Scientist: The target is a DUF3788 domain-containing protein from Bacillota, possibly just one domain of it, and the binder is a 73-residue minibinder.

Target sequence: MENIKREELEKLVEIDKVNTFYNIVNEITKLYDMEQVWNNGGKKWTYEYKFRKSGKTLCAFYFKDNTLGFMIIFGKDERSKLEEIRNELSSDVLETYDNAQTYHDGKWVMFDITDNSILEDLKKLLLIKRKPNRK

Starting binder: SEKVVQEVLLDMAEITLDVKNMVDDSPANQKGIQELFAISKELHERGGELSDEETLALLRKKKKKAKEILAAN

Predicted starting complex, target first:
Amino acid sequence: MENIKREELEKLVEIDKVNTFYNIVNEITKLYDMEQVWNNGGKKWTYEYKFRKSGKTLCAFYFKDNTLGFMIIFGKDERSKLEEIRNELSSDVLETYDNAQTYHDGKWVMFDITDNSILEDLKKLLLIKRKPNRK
Amino acid sequence: SEKVVQEVLLDMAEITLDVKNMVDDSPANQKGIQELFAISKELHERGGELSDEETLALLRKKKKKAKEILAAN
Repeated sequence: MENIKREELEKLVEIDKVNTFYNIVNEITKLYDMEQVWNNGGKKWTYEYKFRKSGKTLCAFYFKDNTLGFMIIFGKDERSKLEEIRNELSSDVLETYDNAQTYHDGKWVMFDITDNSILEDLKKLLLIKRKPNRK
Repeated sequence: SEKVVQEVLLDMAEITLDVKNMVDDSPANQKGIQELFAISKELHERGGELSDEETLALLRKKKKKAKEILAAN
């Protein structure tokens, strides 16, 4: 799928969420030199936006009507690393993490993004999956 | 080989997520989705009993099934 323009995102979510999306993408881009790819969101979502490198996904954003989501999948070792930093994470982030389902192939954690309030926690979670390769 | 298995598991998580997002649970898809989850259930229930080779074989089977479902949708 080709690049999705701001106007298309504004049809789905409030302008504040569109601005939050671009801000979080910019912050991740400052830390990670990775492919950024728009995809069809399928039956459940309208759009998917992934950060990928060497066939591996760091994280993904999801858009649908009135909703902006942010997905991280945690493998076995990554979940152990999260427990080491649990005290550094906010209660809202931990509640979302703890309530997420763990499957054989990973723990699928979806955050509902409304503003930039959890951005610093998201950066800590991304660091568990991959060290920054920019800066 | 545990590191290889963990890498395959994470790749499979992405493909499984694609099935969950792209494929509805209509009657046309129900059998395929049930077969996919049956493989995941076997991996979960028998994980401690399986060799790395057996685990990789089930993961390849899961990957093949997921791709068949995606291609049909």

What is the site like?

Colleague: It spans strands bearing hydrophobic M71, I73 and W108 and charged E48 and K50, plus loops that include G41 to W45 and Y103 to D105. The binder lays helix 1 across these target residues, while helices 2 and 3 reach the latter loop. All structures and binding effects here are computed, not measured.

Scientist: Call the best design so far the incumbent, and take each change as made on it and judged against it. What does M12K do in helix 1?

Colleague: It is expected to enhance affinity greatly, and becomes the incumbent. Methionine only grazes target D105, whereas lysine forms a salt bridge with it and hydrogen-bonds to the target's H104 backbone. Charge pairing plausibly helps, but the pose also shifts: binder V23 and D25 engage target K44, and binder F37 meets target Y103, while binder L9 and L43 lose packing.

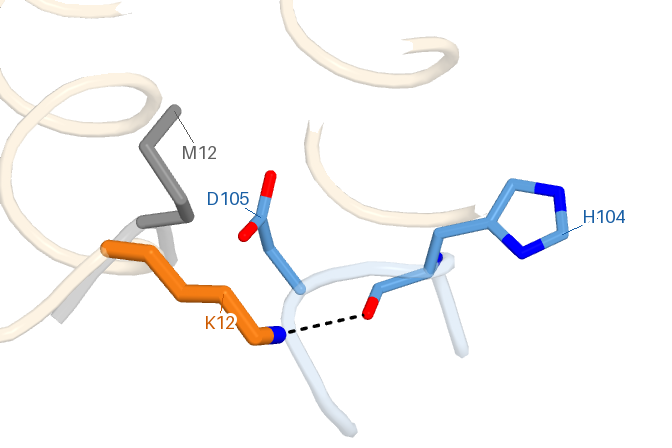
M12K beside target H104 and D105, with the old side chain gray, the new one orange and target residues blue. The close-ups each come from a single predicted structure, whose polar contacts are dashed; the text follows the consensus of the predictions, so the two can differ.

Scientist: What about S40L, in helix 2?

Colleague: Predicted binding is far weaker. Serine rests against target H104 and hydrogen-bonds to D105. Leucine yields no reliable pose, perhaps because it is bulkier and lacks the hydroxyl for that bond.

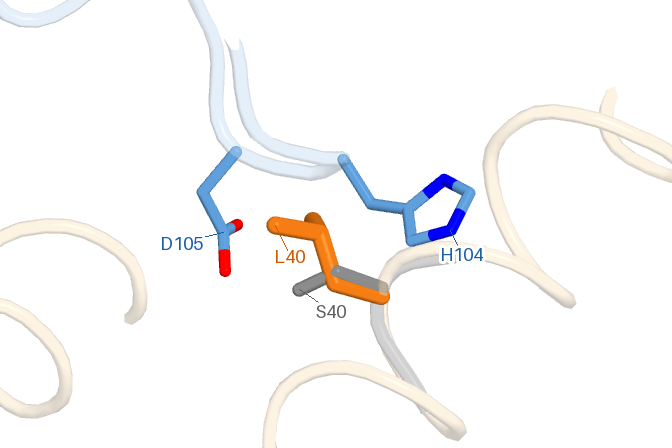
S40L laid onto the earlier pose, with target H104 and D105.

Scientist: And E14W, in helix 1?

Colleague: It is predicted to be helpful, and joins M12K in the incumbent. Glutamate makes salt bridges with target K50 and R52 and a hydrogen bond to T57. Tryptophan instead spreads over target K50, T57, C59, A60, M71 and I73. Burying this largely nonpolar patch seems to outweigh the lost polar bonds, including that from binder K12 to target H104.

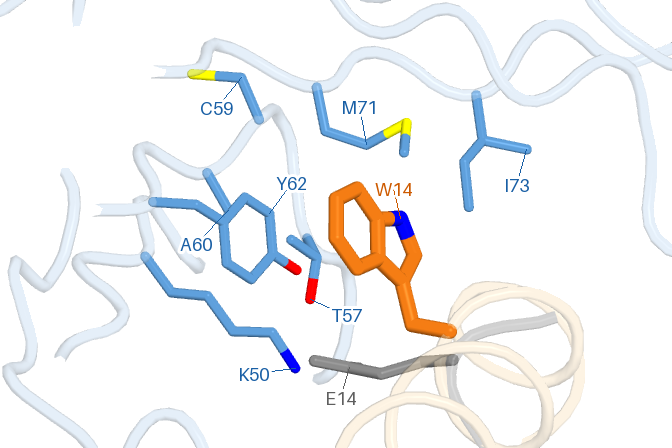
E14W among target K50, T57, C59, A60, M71 and I73.

Scientist: How does L36H fare in helix 2?

Colleague: It is expected to reduce affinity sharply. Leucine hardly reaches target D105, and the histidine design cannot be placed with confidence. The contacts don't explain this; leucine may support the binder's own fold.

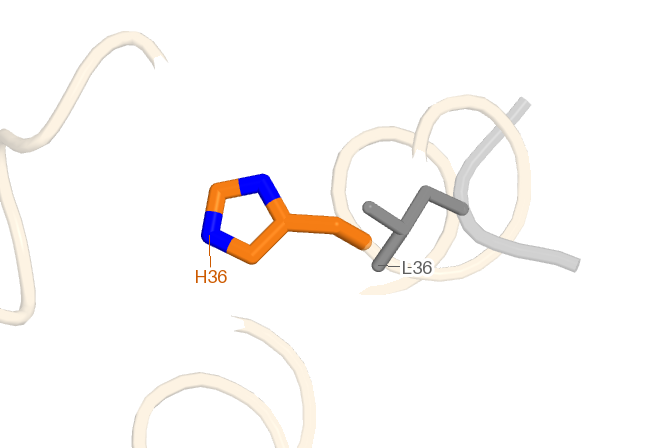
L36H, with no target residue near enough to draw.

Scientist: Take E7H+V23W, in helix 1 and the following loop.

Colleague: The pair is predicted to be very harmful. Binder E7 only brushes target S54, while V23 makes a backbone hydrogen bond to target K44. No dependable pose remains. A bulky ring might disturb the loop, but neither change is isolated.

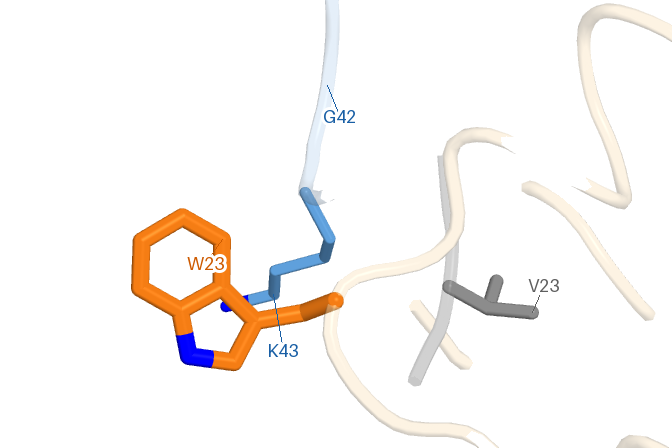
V23W laid onto the earlier pose, with target G42 and K43.

Scientist: What of L10E+N21H, both in helix 1?

Colleague: Predicted binding is about the same, so the incumbent stays. Position 10 trades packing against target K56 for a salt bridge with R52. Histidine keeps asparagine's backbone bonds to target K43 and K44 and its contact with W45, adding packing against K44 and Y62. Bonds between backbones need no particular side chain, which may explain the tolerance.

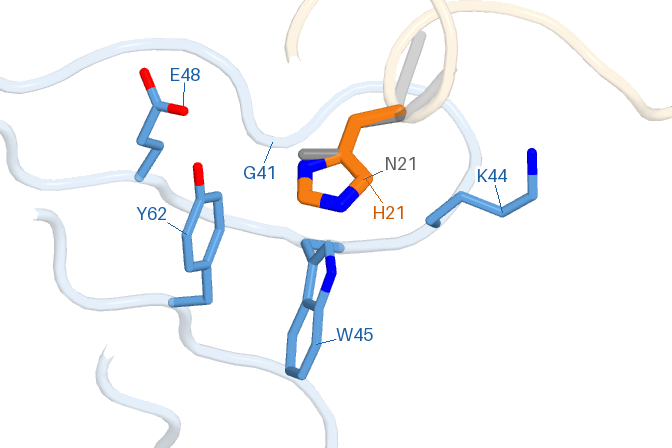
N21H near target K44, W45 and Y62.

Scientist: And D25Y, in the binder's loop?

Colleague: Predicted binding is much weaker. Aspartate forms a salt bridge with target K44, whereas tyrosine finds no lasting partner. Binder F37 and S40 also lose packing against target D105 and H104, respectively. The negative charge probably helps anchor the loop.

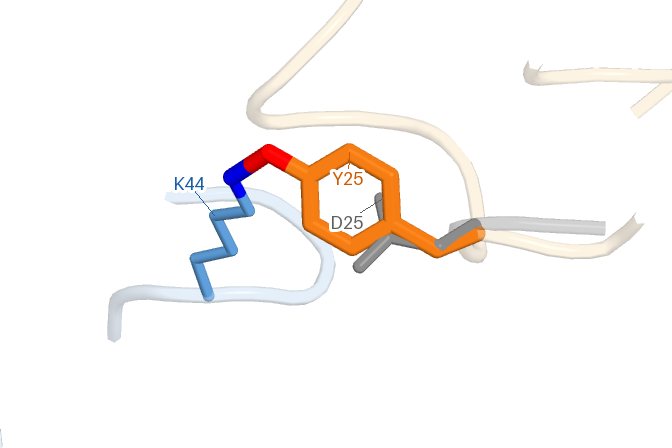
D25Y beside target K44.

Scientist: What happens with M22Q, at the end of helix 1?

Colleague: It is predicted to be harmless, though not enough of a gain to keep. Methionine lies against target G42, while glutamine hydrogen-bonds to the target's N40 backbone, apparently an even exchange.

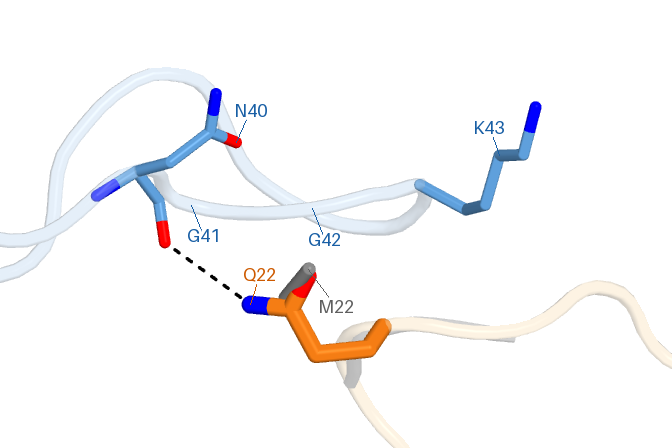
M22Q with target N40, G41, G42 and K43.

Scientist: And M22Y at the same position?

Colleague: That is expected to reduce affinity greatly. The contact with target G42 gives way to an uncertain pose. Methionine and glutamine are both slim and flexible, so a rigid ring may fit poorly against this stretch of target backbone.

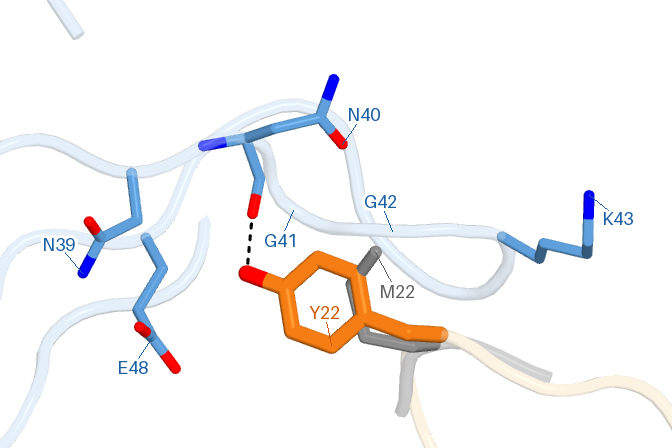
M22Y near target N40, G41, G42 and E48.

Scientist: How about F37N+K41G in helix 2?

Colleague: Predicted binding is essentially unchanged, and the incumbent stands. Phenylalanine packs against target Y103, D105 and W108; asparagine instead touches H104 and hydrogen-bonds to the backbone of H104 and D105. Glycine gives up most of lysine's contact with target H104. The new bonds may offset the lost packing.

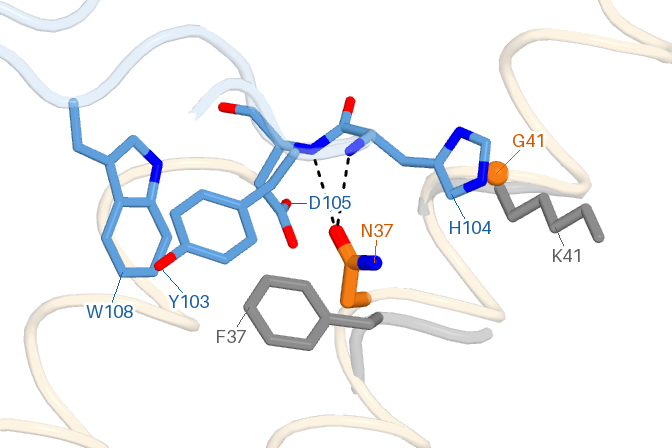
F37N+K41G with target Y103, H104, D105 and W108.

Scientist: What does W14Y+K41L do, across helices 1 and 2?

Colleague: It is predicted to be harmful. Leucine meets target H104 just as lysine does. Tyrosine retains target K50, T57 and I73 but loses C59, A60 and M71. The smaller ring is the likelier cause, though it is not tested alone.

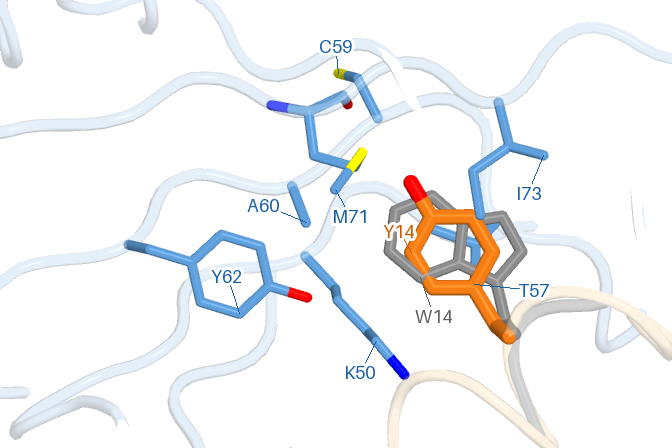
W14Y among target K50, T57, C59, A60, M71 and I73.

Scientist: Consider D11L+D25E, in helix 1 and the loop.

Colleague: Predicted binding is far weaker. In the incumbent, D11 makes a salt bridge with target R52 and hydrogen bonds to T57, while binder D25 pairs with target K44. The new design has no trustworthy pose. Leucine cannot make those polar bonds, and glutamate's extra length could misplace its charge; either might be responsible.

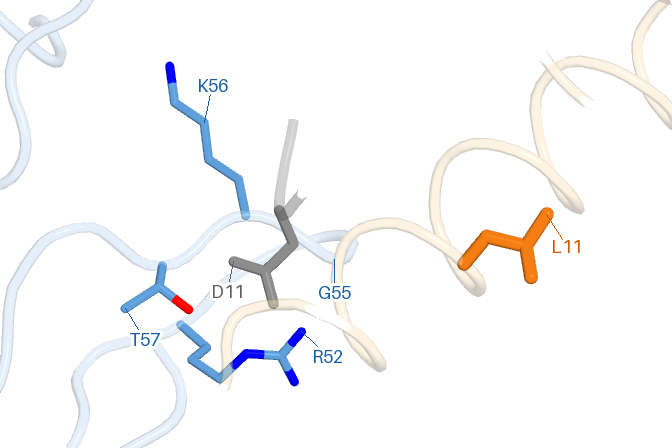
D11L laid onto the earlier pose, with target R52, G55, K56 and T57.

Scientist: And D11N alone?

Colleague: It is predicted to be harmless, without displacing the incumbent. Asparagine drops the bonds to target R52 and T57 and leans on K56. Elsewhere, binder H44 gains a hydrogen bond to target H104, and binder F37 leaves target D105. The charge at position 11 therefore seems dispensable.

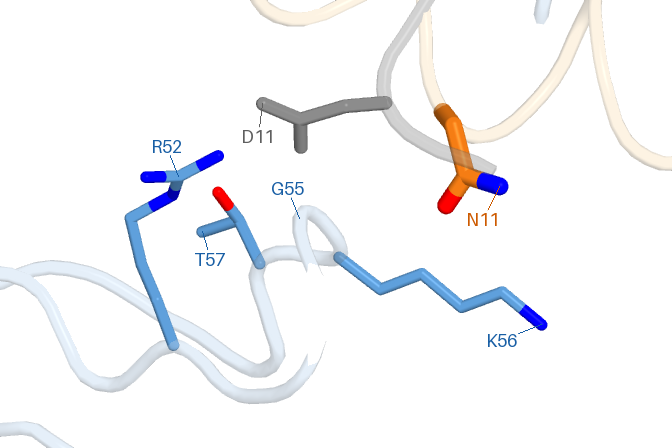
D11N with target R52, G55, K56 and T57.

Scientist: What about L17E, in helix 1?

Colleague: It is expected to reduce affinity. Leucine sits against target M71 and W108, and glutamate keeps only W108. Binder K20 gains a hydrogen bond to target Y103, but binder S40 loses its packing against target H104. Placing a charge on this hydrophobic surface is probably costly.

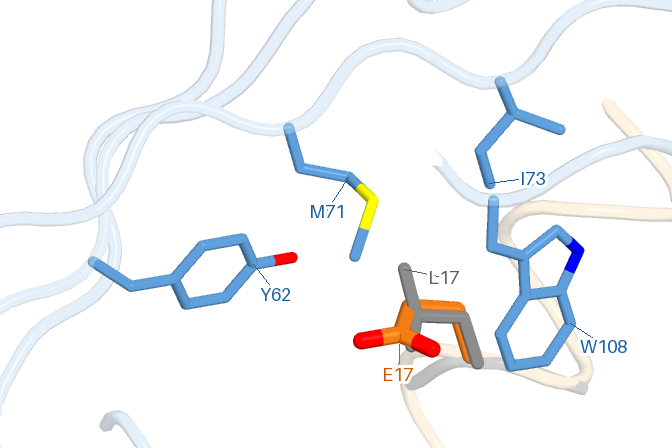
L17E near target Y62, M71, I73 and W108.

Scientist: And the opposite charge, L17K?

Colleague: Predicted binding is much weaker. Leucine's packing against target M71 and W108 gives way to no clear arrangement at all. Since both charges fare poorly, the position appears to need a nonpolar side chain.

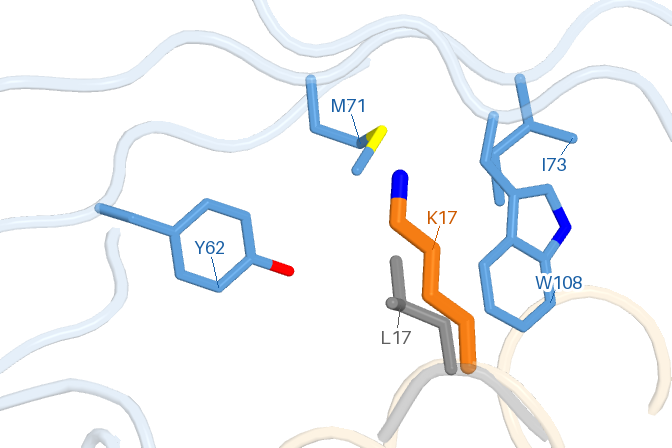
L17K laid onto the earlier pose, with target Y62, M71, I73 and W108.

Scientist: How does W14Y+K41R compare with the incumbent?

Colleague: It is expected to reduce affinity. Arginine preserves the contact with target H104, while tyrosine again misses target C59, A60 and M71. The same result with different partners at position 41 strengthens the inference that tryptophan's reach matters.

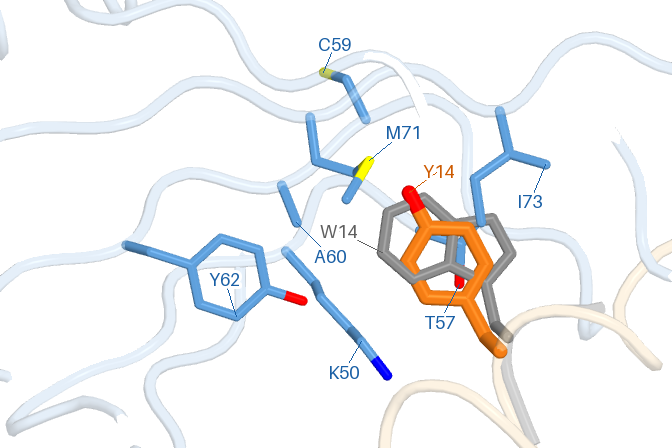
W14Y with target K50, T57, C59, A60, M71 and I73.

Scientist: What about K12M+H44Y, which restores methionine in helix 1 and alters helix 2?

Colleague: Predicted binding is far stronger, making this the incumbent. By this stage K12 only skims target H104 and D105, so there may be little to lose with methionine, which grazes D105. Binder H44 scarcely reaches target K76, whereas tyrosine packs against target H104.

Binder L9 also gains contact with target D105, and binder L10 with target I73 and G75, while binder T16, F37 and S40 lose contacts with the target's H104 and D105. The larger ring may help seat the helices, but the credit belongs to the pair.

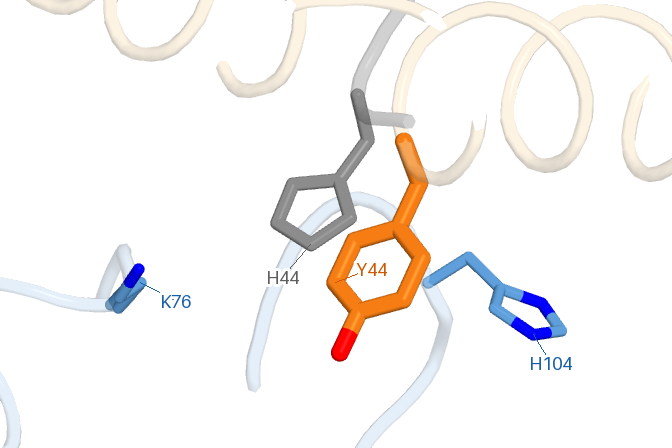
H44Y with target K76 and H104.

Scientist: And K20M, in helix 1?

Colleague: It is predicted to be harmless but no real improvement, so lysine stays. Both side chains lie against target W108, suggesting that this contact uses the chain's nonpolar length more than its charge.

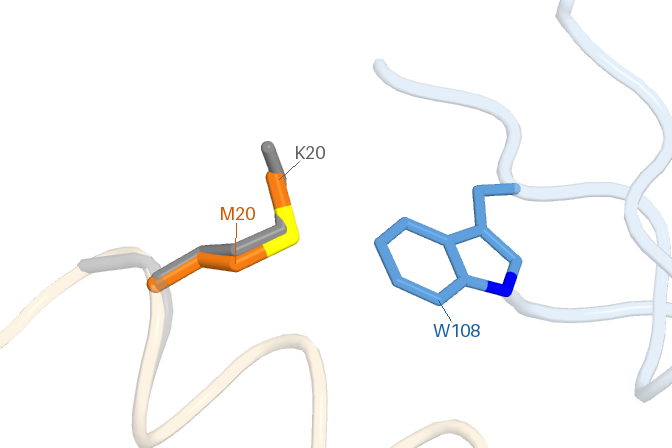
K20M beside target W108.

Scientist: What does A13P+D18N do in that helix?

Colleague: It is predicted to be very harmful. Proline keeps alanine's contacts with target I73, D105 and W108. Asparagine escapes the like charge of target E48 but loses aspartate's salt bridge with K50, and binder L9 and L10 lose their recently gained packing. Proline may distort the helix, the salt bridge may matter, or both.

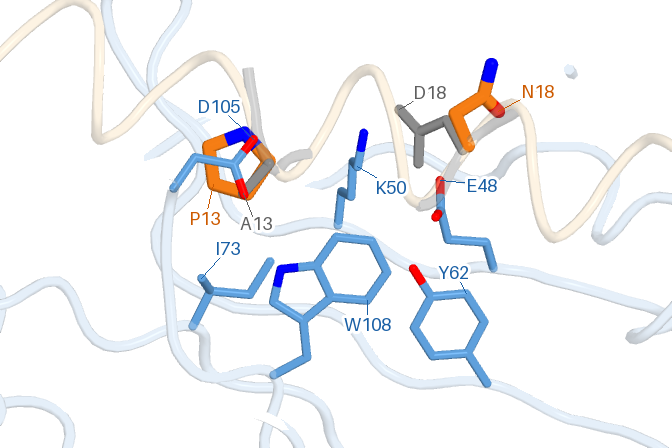
A13P+D18N with target E48, K50, I73, D105 and W108.

Scientist: Which design is best overall?

Colleague: The one carrying E14W+H44Y, with position 12 back at its original methionine. Its predicted binding is far stronger than the starting design's, and its interface is modelled with confidence.

Final binder: SEKVVQEVLLDMAWITLDVKNMVDDSPANQKGIQELFAISKELYERGGELSDEETLALLRKKKKKAKEILAAN

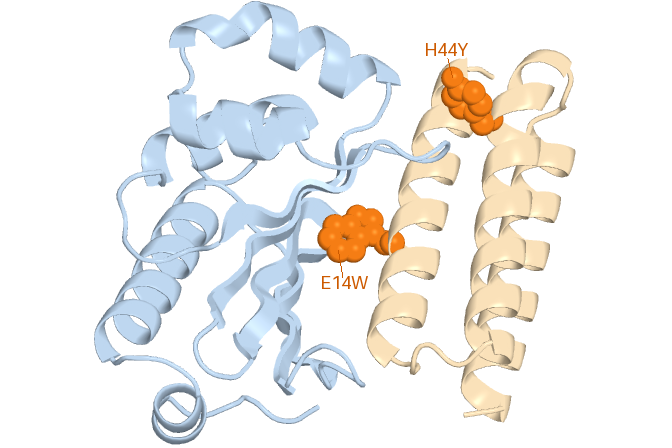
The final complex, with the target pale blue, the binder pale orange and the side chains of E14W+H44Y as orange spheres.

Scientist: So what does this target want from a binder?

Colleague: The predictions favor a hydrophobic face on helix 1 against the target's strands. Binder W14 supplies a large ring reaching target C59, A60 and M71, and binder L17 a nonpolar side chain on target M71 and W108, with the binder's L10 and A13 packing alongside.

At the target's Y103 to D105 loop, they favor a small hydrogen-bonding residue like binder S40, and aromatic Y44, whose benefit appears together with M12. Polar contacts border this core: binder D18 pairs with target K50, and the backbone of binder N21 bonds to target K43 and K44. Aspartate at binder position 25 looks worth keeping, though its salt bridge is seen in earlier designs.

The predictions leave room for D11N, K20M, M22Q and the pairs L10E+N21H and F37N+K41G. They disfavor charge at binder position 17, tyrosine at 22 or 25, histidine at 36, leucine at 40 and probably a smaller ring at 14. E7H+V23W, D11L+D25E and A13P+D18N are disfavored as pairs, with each change's share unresolved.